# Minibinder design against a gammaproteobacterial Rhs family protein

The target is an Rhs family protein from Gammaproteobacteria.

Target sequence: MDGEARNHDTVGNTTSIGSKTFTYSDANRMNAVKQGNAVLESYGYNHRGERVLRTPGSGAAQITLYDAAGQWLGNYSATGQAQQQAIWLDNYPVALINVPSTGVPELAYLQPDHLGTPRVVIDPVRNVSIWEWSNKSEVFGNQIPSADPDGDGVAFELALRFSGQQATSASGLFYNYQRE

Starting binder sequence: SAEELKERQRKMNVRLFKALMRKARAARGNKTNMRQYVIVLKQLVEVYKRRFGNKNAKFMKRVKRFIKRADKELQ

A model of the two together, with the target as the first chain:
């Protein structure tokens, strides 16, 4: 970790990792990620404390919706166009509607593990994996999902991770939308 | 084999439709949940038709019936 020093405020919030700095609201929720003077991303929350708005420093905002139980329903553009949406069987995500950059929605099936963690995404027409997240080789390090296990040169991105988490690329941290 | 693929796809479809019916039941009587879920279901119907044509028409008919009822209640 050749420059990944971490700093914290008096209440334990991480305020920096390497050259990135993080700011927090009075409710101790991260509201911005910065690098130098540049805001890389900022975040907005609803009255339940769920993150509903992600705004890149340059580019279009993303809106996140949740159901009444707090399960992630999907991510949407600022104009309300769906980007990725989940279908749940009880506490297990079982399918996705993914809208790639081409704008044509595709159905994918999601196979979670017994804890509800997404492990495999499958194209049901070709019956091949298009995204995988294995924990078999994890020793002392983070495990990165495989975004192109079918080898077709087209990567698939999944926003949903462990039950109640979303990947947040700007900070390198995960947002836990089902905190408690 | 072709039979193994067909059976796997059938199992995944059954799981999907069970999820849809349980979610629909859970949303009953809650307009906010129903409104949010209908958005997802409408897109699902269009995507399913494109990817699978008329396969599983019985299940898709039930999904479409739920959407129609929900639209009436949300108006």
């Amino acid at each position: 970790m050749d420059g990944e020093a971490r700093n914290h405020d008096t209440v334990g919030n991480t305020t920096s990792i390497g050259s990135k700095t993080f700011t927090y609201s009075d409710a101790n929720r991260m509201n911005a990620v910065k690098q130098g003077n540049a805001v890389l991303e900022s975040y907005g929350y609803n009255h339940r404390g769920e993150r509903v708005l992600r705004t890149p420093g340059s580019g279009a905002a993303q809106i996140t919706l949740y159901d009444a139980a707090g399960q992630w329903l999907g991510n949407y553009s600022a104009t309300g166009q769906a980007q990725q949406q989940a279908i749940w069987l009880d506490n297990y995500p079982v399918a996705l509607i993914n809208v790639p950059s081409t704008g044509v929605p595709e159905l994918a099936y999601l196979q979670p593990d017994h804890l509800g963690t997404p492990r495999v995404v499958i194209d049901p027409v070709r019956n091949v994996s298009i995204w995988e997240w294995s924990n078999k080789s994890e020793v002392f390090g983070n495990q990165i999902p495989s975004a192109d296990p079918d080898g077709d040169g087209v990567a698939f991105e999944l926003a949903l991770r462990f039950s109640g988490q979303q990947a947040t690329s700007a900070s390198g941290l995960f947002y836990n939308y089902q905190r408690e | 084999s072709a039979e193994e693929l067909k059976e796997r796809q059938r199992k995944m479809n059954v799981r999907l439709f069970k999820a849809l019916m349980r979610k629909a039941r859970a949303a009953r009587g809650n307009k906010t949940n129903m409104r949010q879920y209908v958005i997802v279901l409408k897109q699902l119907v269009e995507v399913y038709k494109r990817r699978f044509g008329n396969k599983n028409a019985k299940f898709m008919k039930r999904v479409k019936r739920f959407i129609k009822r929900a639209d009436k209640e949300l108006q």

All structures and binding effects described here are computed estimates, and none has been tested by experiment.

## 1. Position 16

Mutating leucine 16 to tryptophan in the binder's first helix is predicted to boost binding. Leucine touches Ile87 and Tyr109 of the target, whereas the indole also reaches Leu89, Val94, Ala95 and Leu107. The large ring probably covers this hydrophobic strand surface more completely.

The binder also shifts, bringing Thr32 and Gln36 against target Leu65, with a hydrogen bond from Gln36 to target Tyr76. Binder Gln9 and Asn13 lose their hydrogen bonds. This design becomes the current lead.

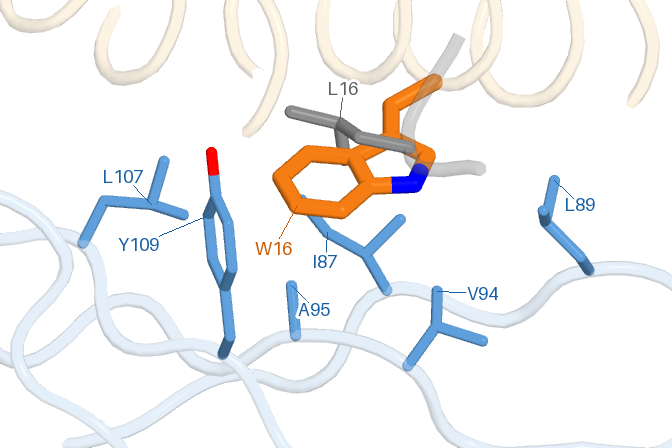
Leucine 16 to tryptophan, with the old side chain in gray, the new one in orange, and target Ile87, Leu89, Val94, Ala95, Leu107 and Tyr109 in blue. Each close-up shows one of several predicted models, with close polar atoms joined by dashes; the discussion ignores those that don't recur across predictions.

## 2. Positions 12, 32 and 51

With methionine 12 to leucine, threonine 32 to valine and arginine 51 to lysine, the modelled interface deteriorates sharply. Leu12 loses methionine's contact with target Tyr109, while Val32 stays against target Leu65. Lys51 keeps the positive charge but gives up arginine's hydrogen bond to the target's Pro124 backbone and its contact with Val125. Either loss could matter, and the current lead stands.

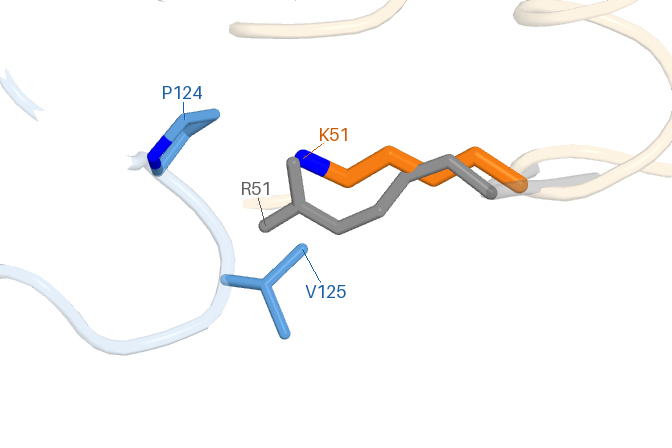
Arginine 51 to lysine, beside target Pro124 and Val125.

## 3. Positions 9, 23 and 40

The predicted effect of glutamine 9 to tryptophan, lysine 23 to arginine and valine 40 to methionine is positive. Trp9 keeps the contact with target Tyr109, adds Pro124 and hydrogen-bonds to Asn127. Met40 extends to target Ile97.

Where lysine only rests against target Trp88, Arg23 adds a salt bridge to Asp67 and hydrogen bonds to Gln71 and the backbones of Trp88 and Asp90. Its guanidinium group can serve several acceptors at once, which plausibly suits this polar site. No mutation can be credited alone, and all three pass into the current lead.

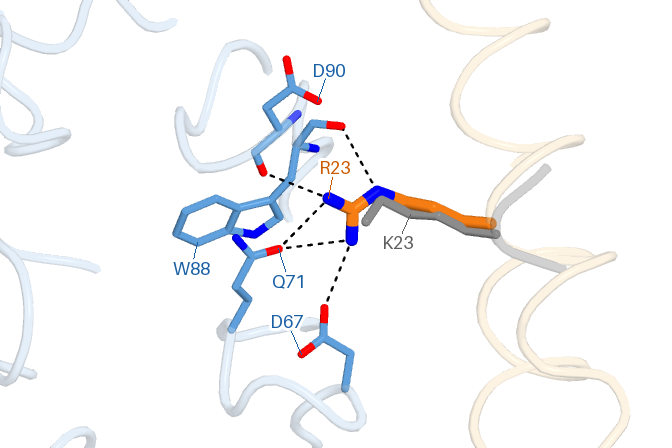
Lysine 23 to arginine, among target Asp67, Gln71, Trp88 and Asp90.

## 4. Position 5

Leucine 5 to histidine leaves predicted binding essentially unchanged. Leucine lies against Asn127 of the target, while histidine only grazes it. This contact near the start of the first helix seems to contribute little, and the current lead keeps leucine.

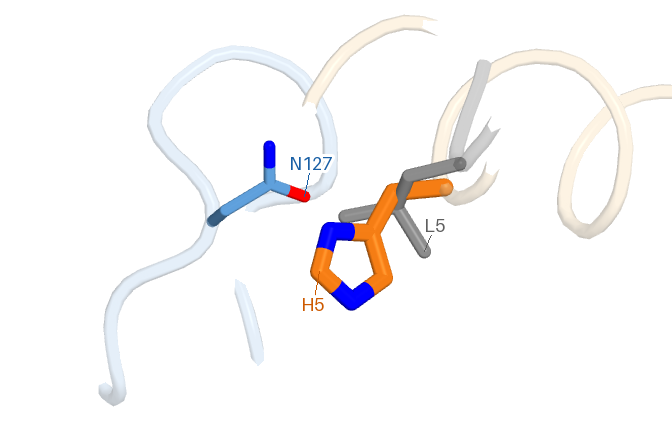
Leucine 5 to histidine, near target Asn127.

## 5. Positions 13, 36 and 50

Together, asparagine 13 to histidine, glutamine 36 to methionine and arginine 50 to leucine are predicted to diminish binding. Each removes a hydrogen bond to the target: from Asn13 to Tyr109, from Gln36 to Tyr76, and from Arg50 to the Pro105 backbone. His13 now touches target Leu107 and Met36 stays against Leu65 and Tyr76, but packing apparently fails to compensate. The mutations are dropped.

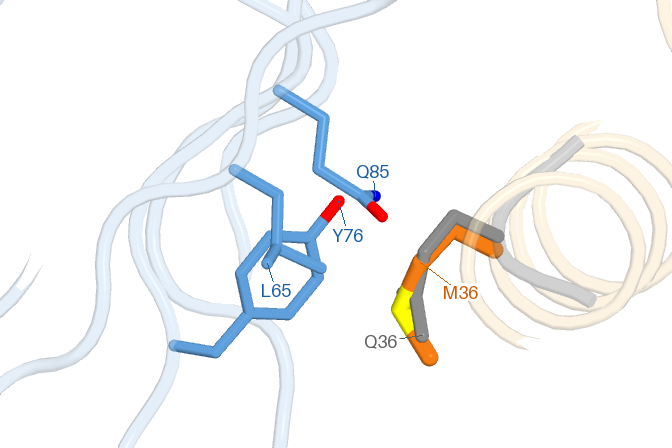
Glutamine 36 to methionine, with target Leu65, Tyr76 and Gln85.

## 6. Positions 23, 33 and 43

This trial makes arginine 23 to histidine, asparagine 33 to glutamine and glutamine 43 to proline, and the predicted effect is strongly negative. The model cannot place the binder reliably, so the new contacts are unknown. Histidine is probably too short for Arg23's polar network, while proline may distort the second helix and cannot replace Gln43's hydrogen bond to target Gln85. The current lead is retained.

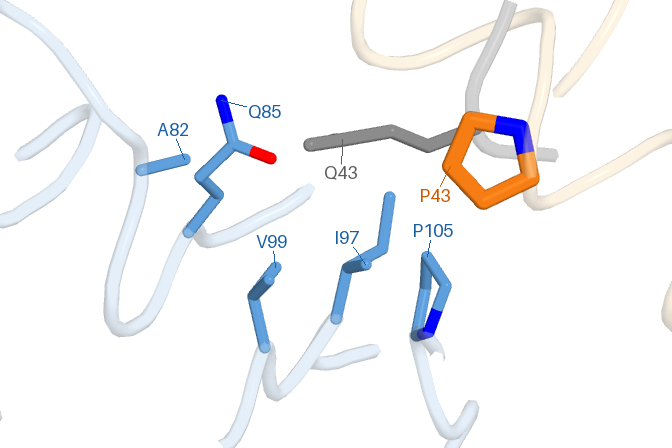
Glutamine 43 to proline, with target Ala82, Gln85, Ile97, Val99 and Pro105.

## 7. Positions 20, 36 and 39

Leucine 20 to serine, glutamine 36 to asparagine and isoleucine 39 to arginine are predicted to diminish binding greatly. Ser20 largely loses leucine's contact with target Ile87, as does binder Met40. The shorter Asn36 no longer hydrogen-bonds to target Tyr76. Arg39 finds the target's Gly80 backbone, but that bond seems a poor return for these losses, and none of the mutations is kept.

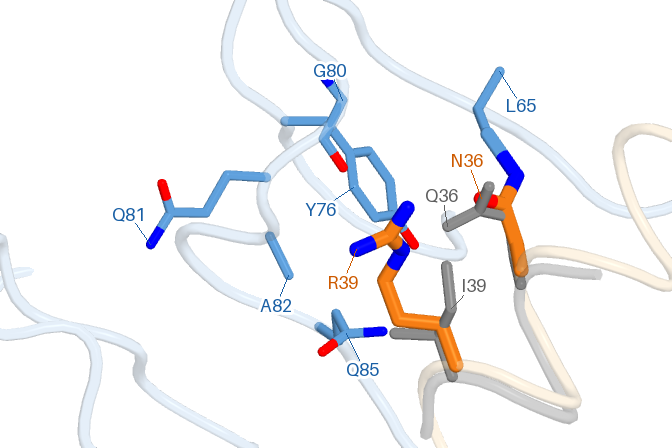
Glutamine 36 to asparagine and isoleucine 39 to arginine, with target Leu65, Tyr76, Gly80, Ala82 and Gln85.

## 8. Position 44

For leucine 44 to valine, the predicted effect is neutral. Valine preserves the contact with target Leu107 and adds Ile97, while binder Met12 settles against target Tyr109. A smaller hydrophobic side chain appears adequate in this part of the second helix, but leucine stays in the current lead.

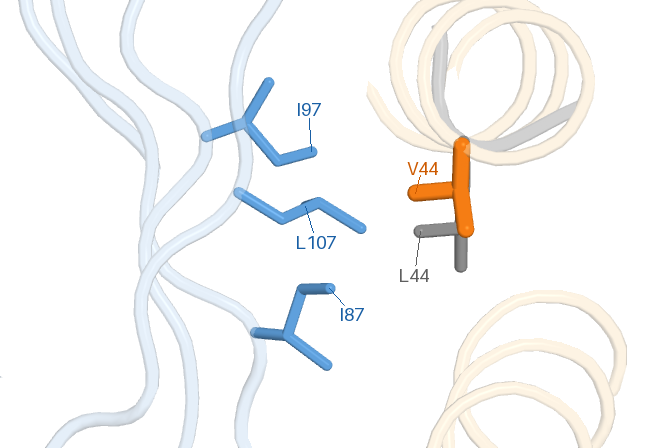
Leucine 44 to valine, facing target Ile87, Ile97 and Leu107.

## 9. Positions 19, 37 and 39

The modelled interface deteriorates severely with alanine 19 to arginine, tyrosine 37 to threonine and isoleucine 39 to threonine. No dependable binding arrangement emerges. In the current lead, Ala19 sits close to target Trp88 and Leu89, where arginine might be crowded, and Tyr37 rests on target Leu73, which threonine might not reach. The cause remains uncertain, and the variant is set aside.

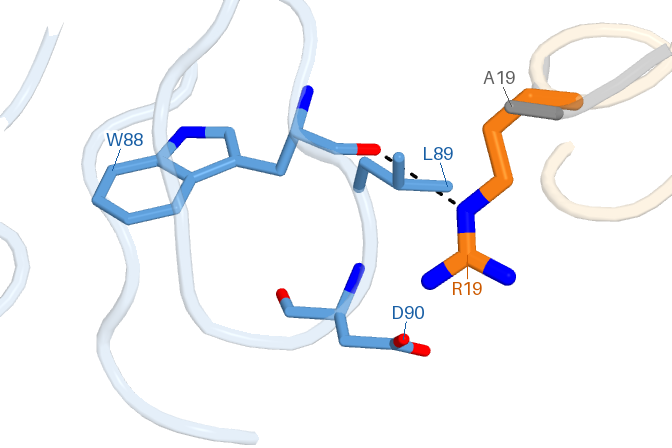
Alanine 19 to arginine, near target Trp88, Leu89 and Asp90.

## 10. Positions 16, 39 and 46

Combining tryptophan 16 to isoleucine, isoleucine 39 to leucine and glutamate 46 to valine has little effect on predicted binding. Of the target residues under the indole, Ile16 retains only Ile87. Leu39 remains marginal, and Val46 keeps the contact with target Pro105.

Neighbors may make up the difference: binder Met12 reaches target Val94, and Trp9 gains Ile122 and a backbone hydrogen bond to Tyr109. Tryptophan at 16 thus appears replaceable in this setting, although the current lead keeps it.

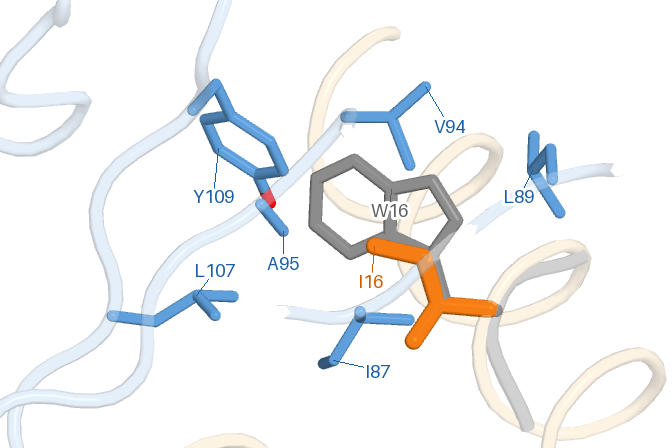
Tryptophan 16 to isoleucine, over target Ile87, Leu89, Val94, Ala95, Leu107 and Tyr109.

## 11. Positions 19, 20 and 46

Alanine 19 to methionine, leucine 20 to glutamine and glutamate 46 to lysine have a large negative predicted effect. Met19 gains no firm contact despite its size. Gln20 still meets target Ile87, but sets a polar amide against a hydrocarbon side chain, and Lys46 stays on target Pro105. Binder Trp9, Asn13 and Arg23 each lose a hydrogen bond, suggesting that the first helix sits less well. The current lead is unchanged.

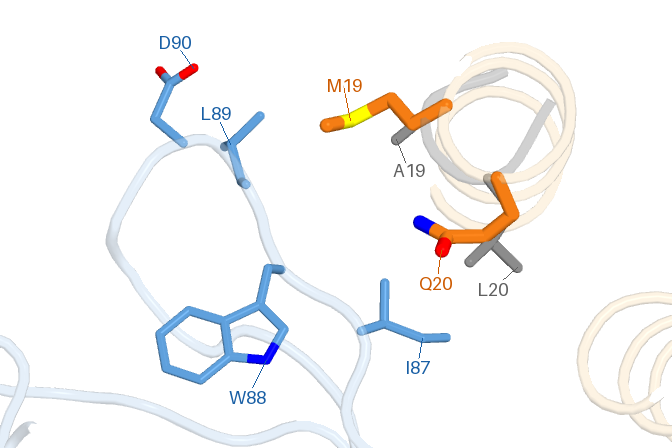
Leucine 20 to glutamine and alanine 19 to methionine, with target Ile87, Trp88, Leu89 and Asp90.

## 12. Position 5

The modelled interface neither improves nor deteriorates appreciably with leucine 5 to isoleucine. Like histidine, isoleucine only brushes target Asn127, which again suggests that leucine's closer contact matters little. The mutation is not adopted.

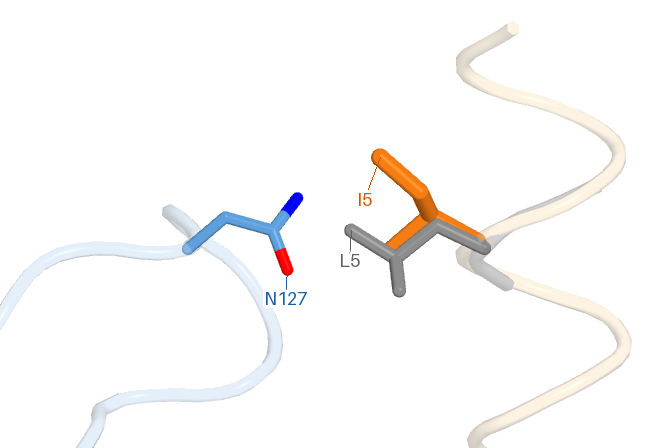
Leucine 5 to isoleucine, near target Asn127.

## 13. Positions 5, 20 and 51

Predicted binding falls steeply with leucine 5 to phenylalanine, leucine 20 to tyrosine and arginine 51 to leucine. Phe5 maintains the contact with target Asn127. Tyr20 stays on target Ile87 and hydrogen-bonds to the Trp88 backbone, but its bulk may disturb binder Arg23, which loses its bonds to target Gln71 and Asp90. Leu51 cannot donate arginine's hydrogen bond to target Pro124. The current lead stands.

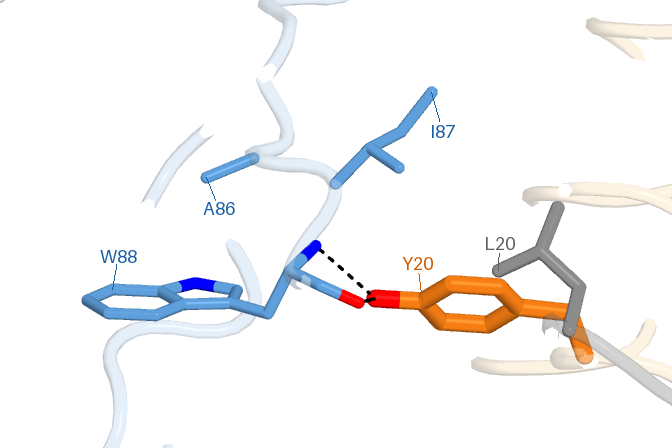
Leucine 20 to tyrosine, beside target Ala86, Ile87 and Trp88.

## 14. Positions 46, 50 and 51

The predicted effect is strongly negative for glutamate 46 to phenylalanine, arginine 50 to valine and arginine 51 to leucine. Phe46 adds target Val104 to the Pro105 contact, but both arginines' hydrogen bonds to the target backbone, at Pro105 and Pro124, disappear. Val50 makes no lasting contact and Leu51 only glancing ones. These loops seem to favor long hydrogen-bond donors, and the mutations are discarded.

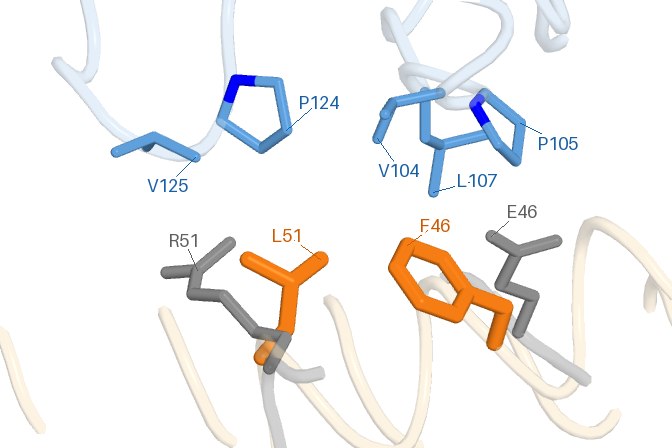
Glutamate 46 to phenylalanine and arginine 51 to leucine, with target Val104, Pro105, Leu107, Pro124 and Val125.

## 15. Positions 36, 40 and 43

With glutamine 36 to histidine, methionine 40 to serine and glutamine 43 to asparagine, the modelled interface improves. His36 keeps the hydrogen bond to target Tyr76, which methionine and asparagine both lack, and its ring adds contacts with Leu73 and Gln85. Ser40 trades methionine's packing for a hydrogen bond to target Gln85. Asn43 preserves glutamine's bond to that same residue and its contacts with Ile97 and Pro105.

The gain may come from a closer polar fit around target Gln85, though the individual contributions are unresolved. All three mutations enter the current lead.

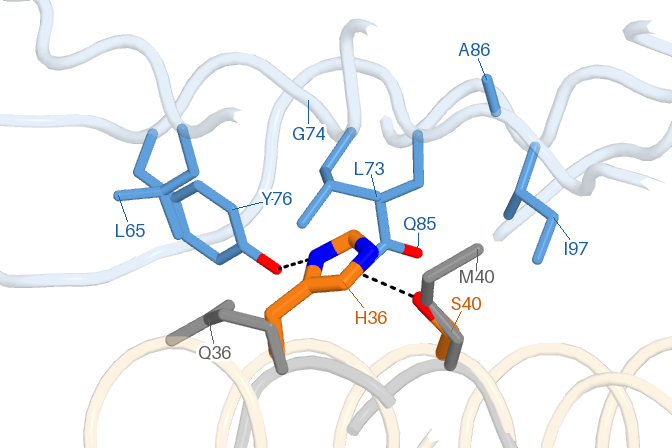
Glutamine 36 to histidine and methionine 40 to serine, with target Leu65, Leu73, Tyr76, Gln85 and Ile97.

## 16. Positions 15, 32 and 44

Arginine 15 to phenylalanine, threonine 32 to isoleucine and leucine 44 to methionine leave predicted binding about level. Phe15 firms up a faint contact with target Leu89, Ile32 stays on Leu65, and Met44 reaches Ile87 and Ile97 as well as Leu107. The contacts do not explain why this extra packing brings no gain. The current lead is kept.

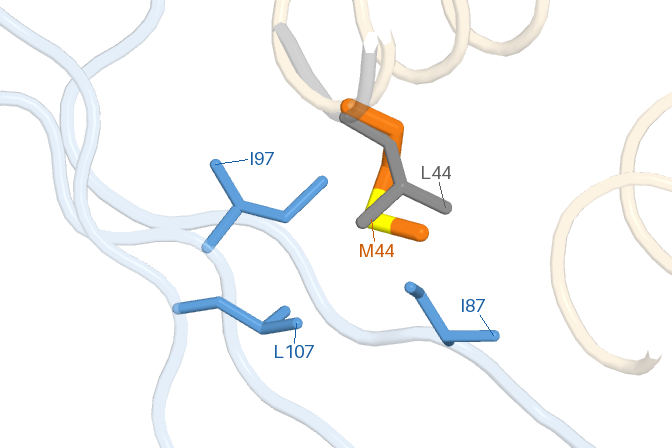
Leucine 44 to methionine, facing target Ile87, Ile97 and Leu107.

## The resulting design and what the target favors

The best design comes from trial 15 and carries the mutations of trials 1, 3 and 15. It is predicted to bind far better than the starting design, with a confidently modelled interface.

Final binder sequence: SAEELKERWRKMNVRWFKALMRRARAARGNKTNMRHYVISLKNLVEVYKRRFGNKNAKFMKRVKRFIKRADKELQ

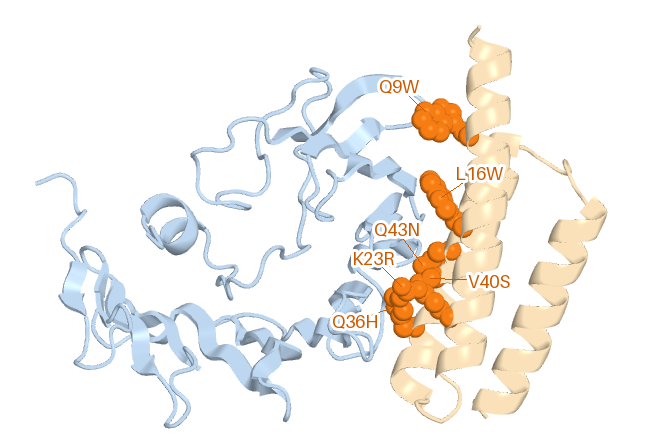
The final complex, with the target in pale blue, the binder in pale orange and side chains that differ from the start as orange spheres.

The predictions favor hydrophobic cover over the target's strands around Ile87, Val94, Leu107 and Tyr109. Tryptophan at binder position 16 is the only mutation shown to help on its own, although isoleucine is tolerated in one combination. Trp9, Leu20, Leu44 and Val47 extend this cover. Position 44 also accepts valine or methionine, and position 5 accepts histidine or isoleucine.

Around this patch, the models favor well-placed hydrogen bonds. Binder Arg23 engages target Asp67, Gln71 and Asp90. His36 bonds to target Tyr76, and the small polar Ser40 and Asn43 share target Gln85. Arg50 and Arg51 reach the target backbone at Pro105 and Pro124.

The predictions argue against replacing those arginines, enlarging Ala19, putting polar or bulky residues at position 20, losing the hydrogen bond at 36, and placing proline within the second helix. Each warning comes from combined mutations, so it marks a likely risk whose individual cost is unknown.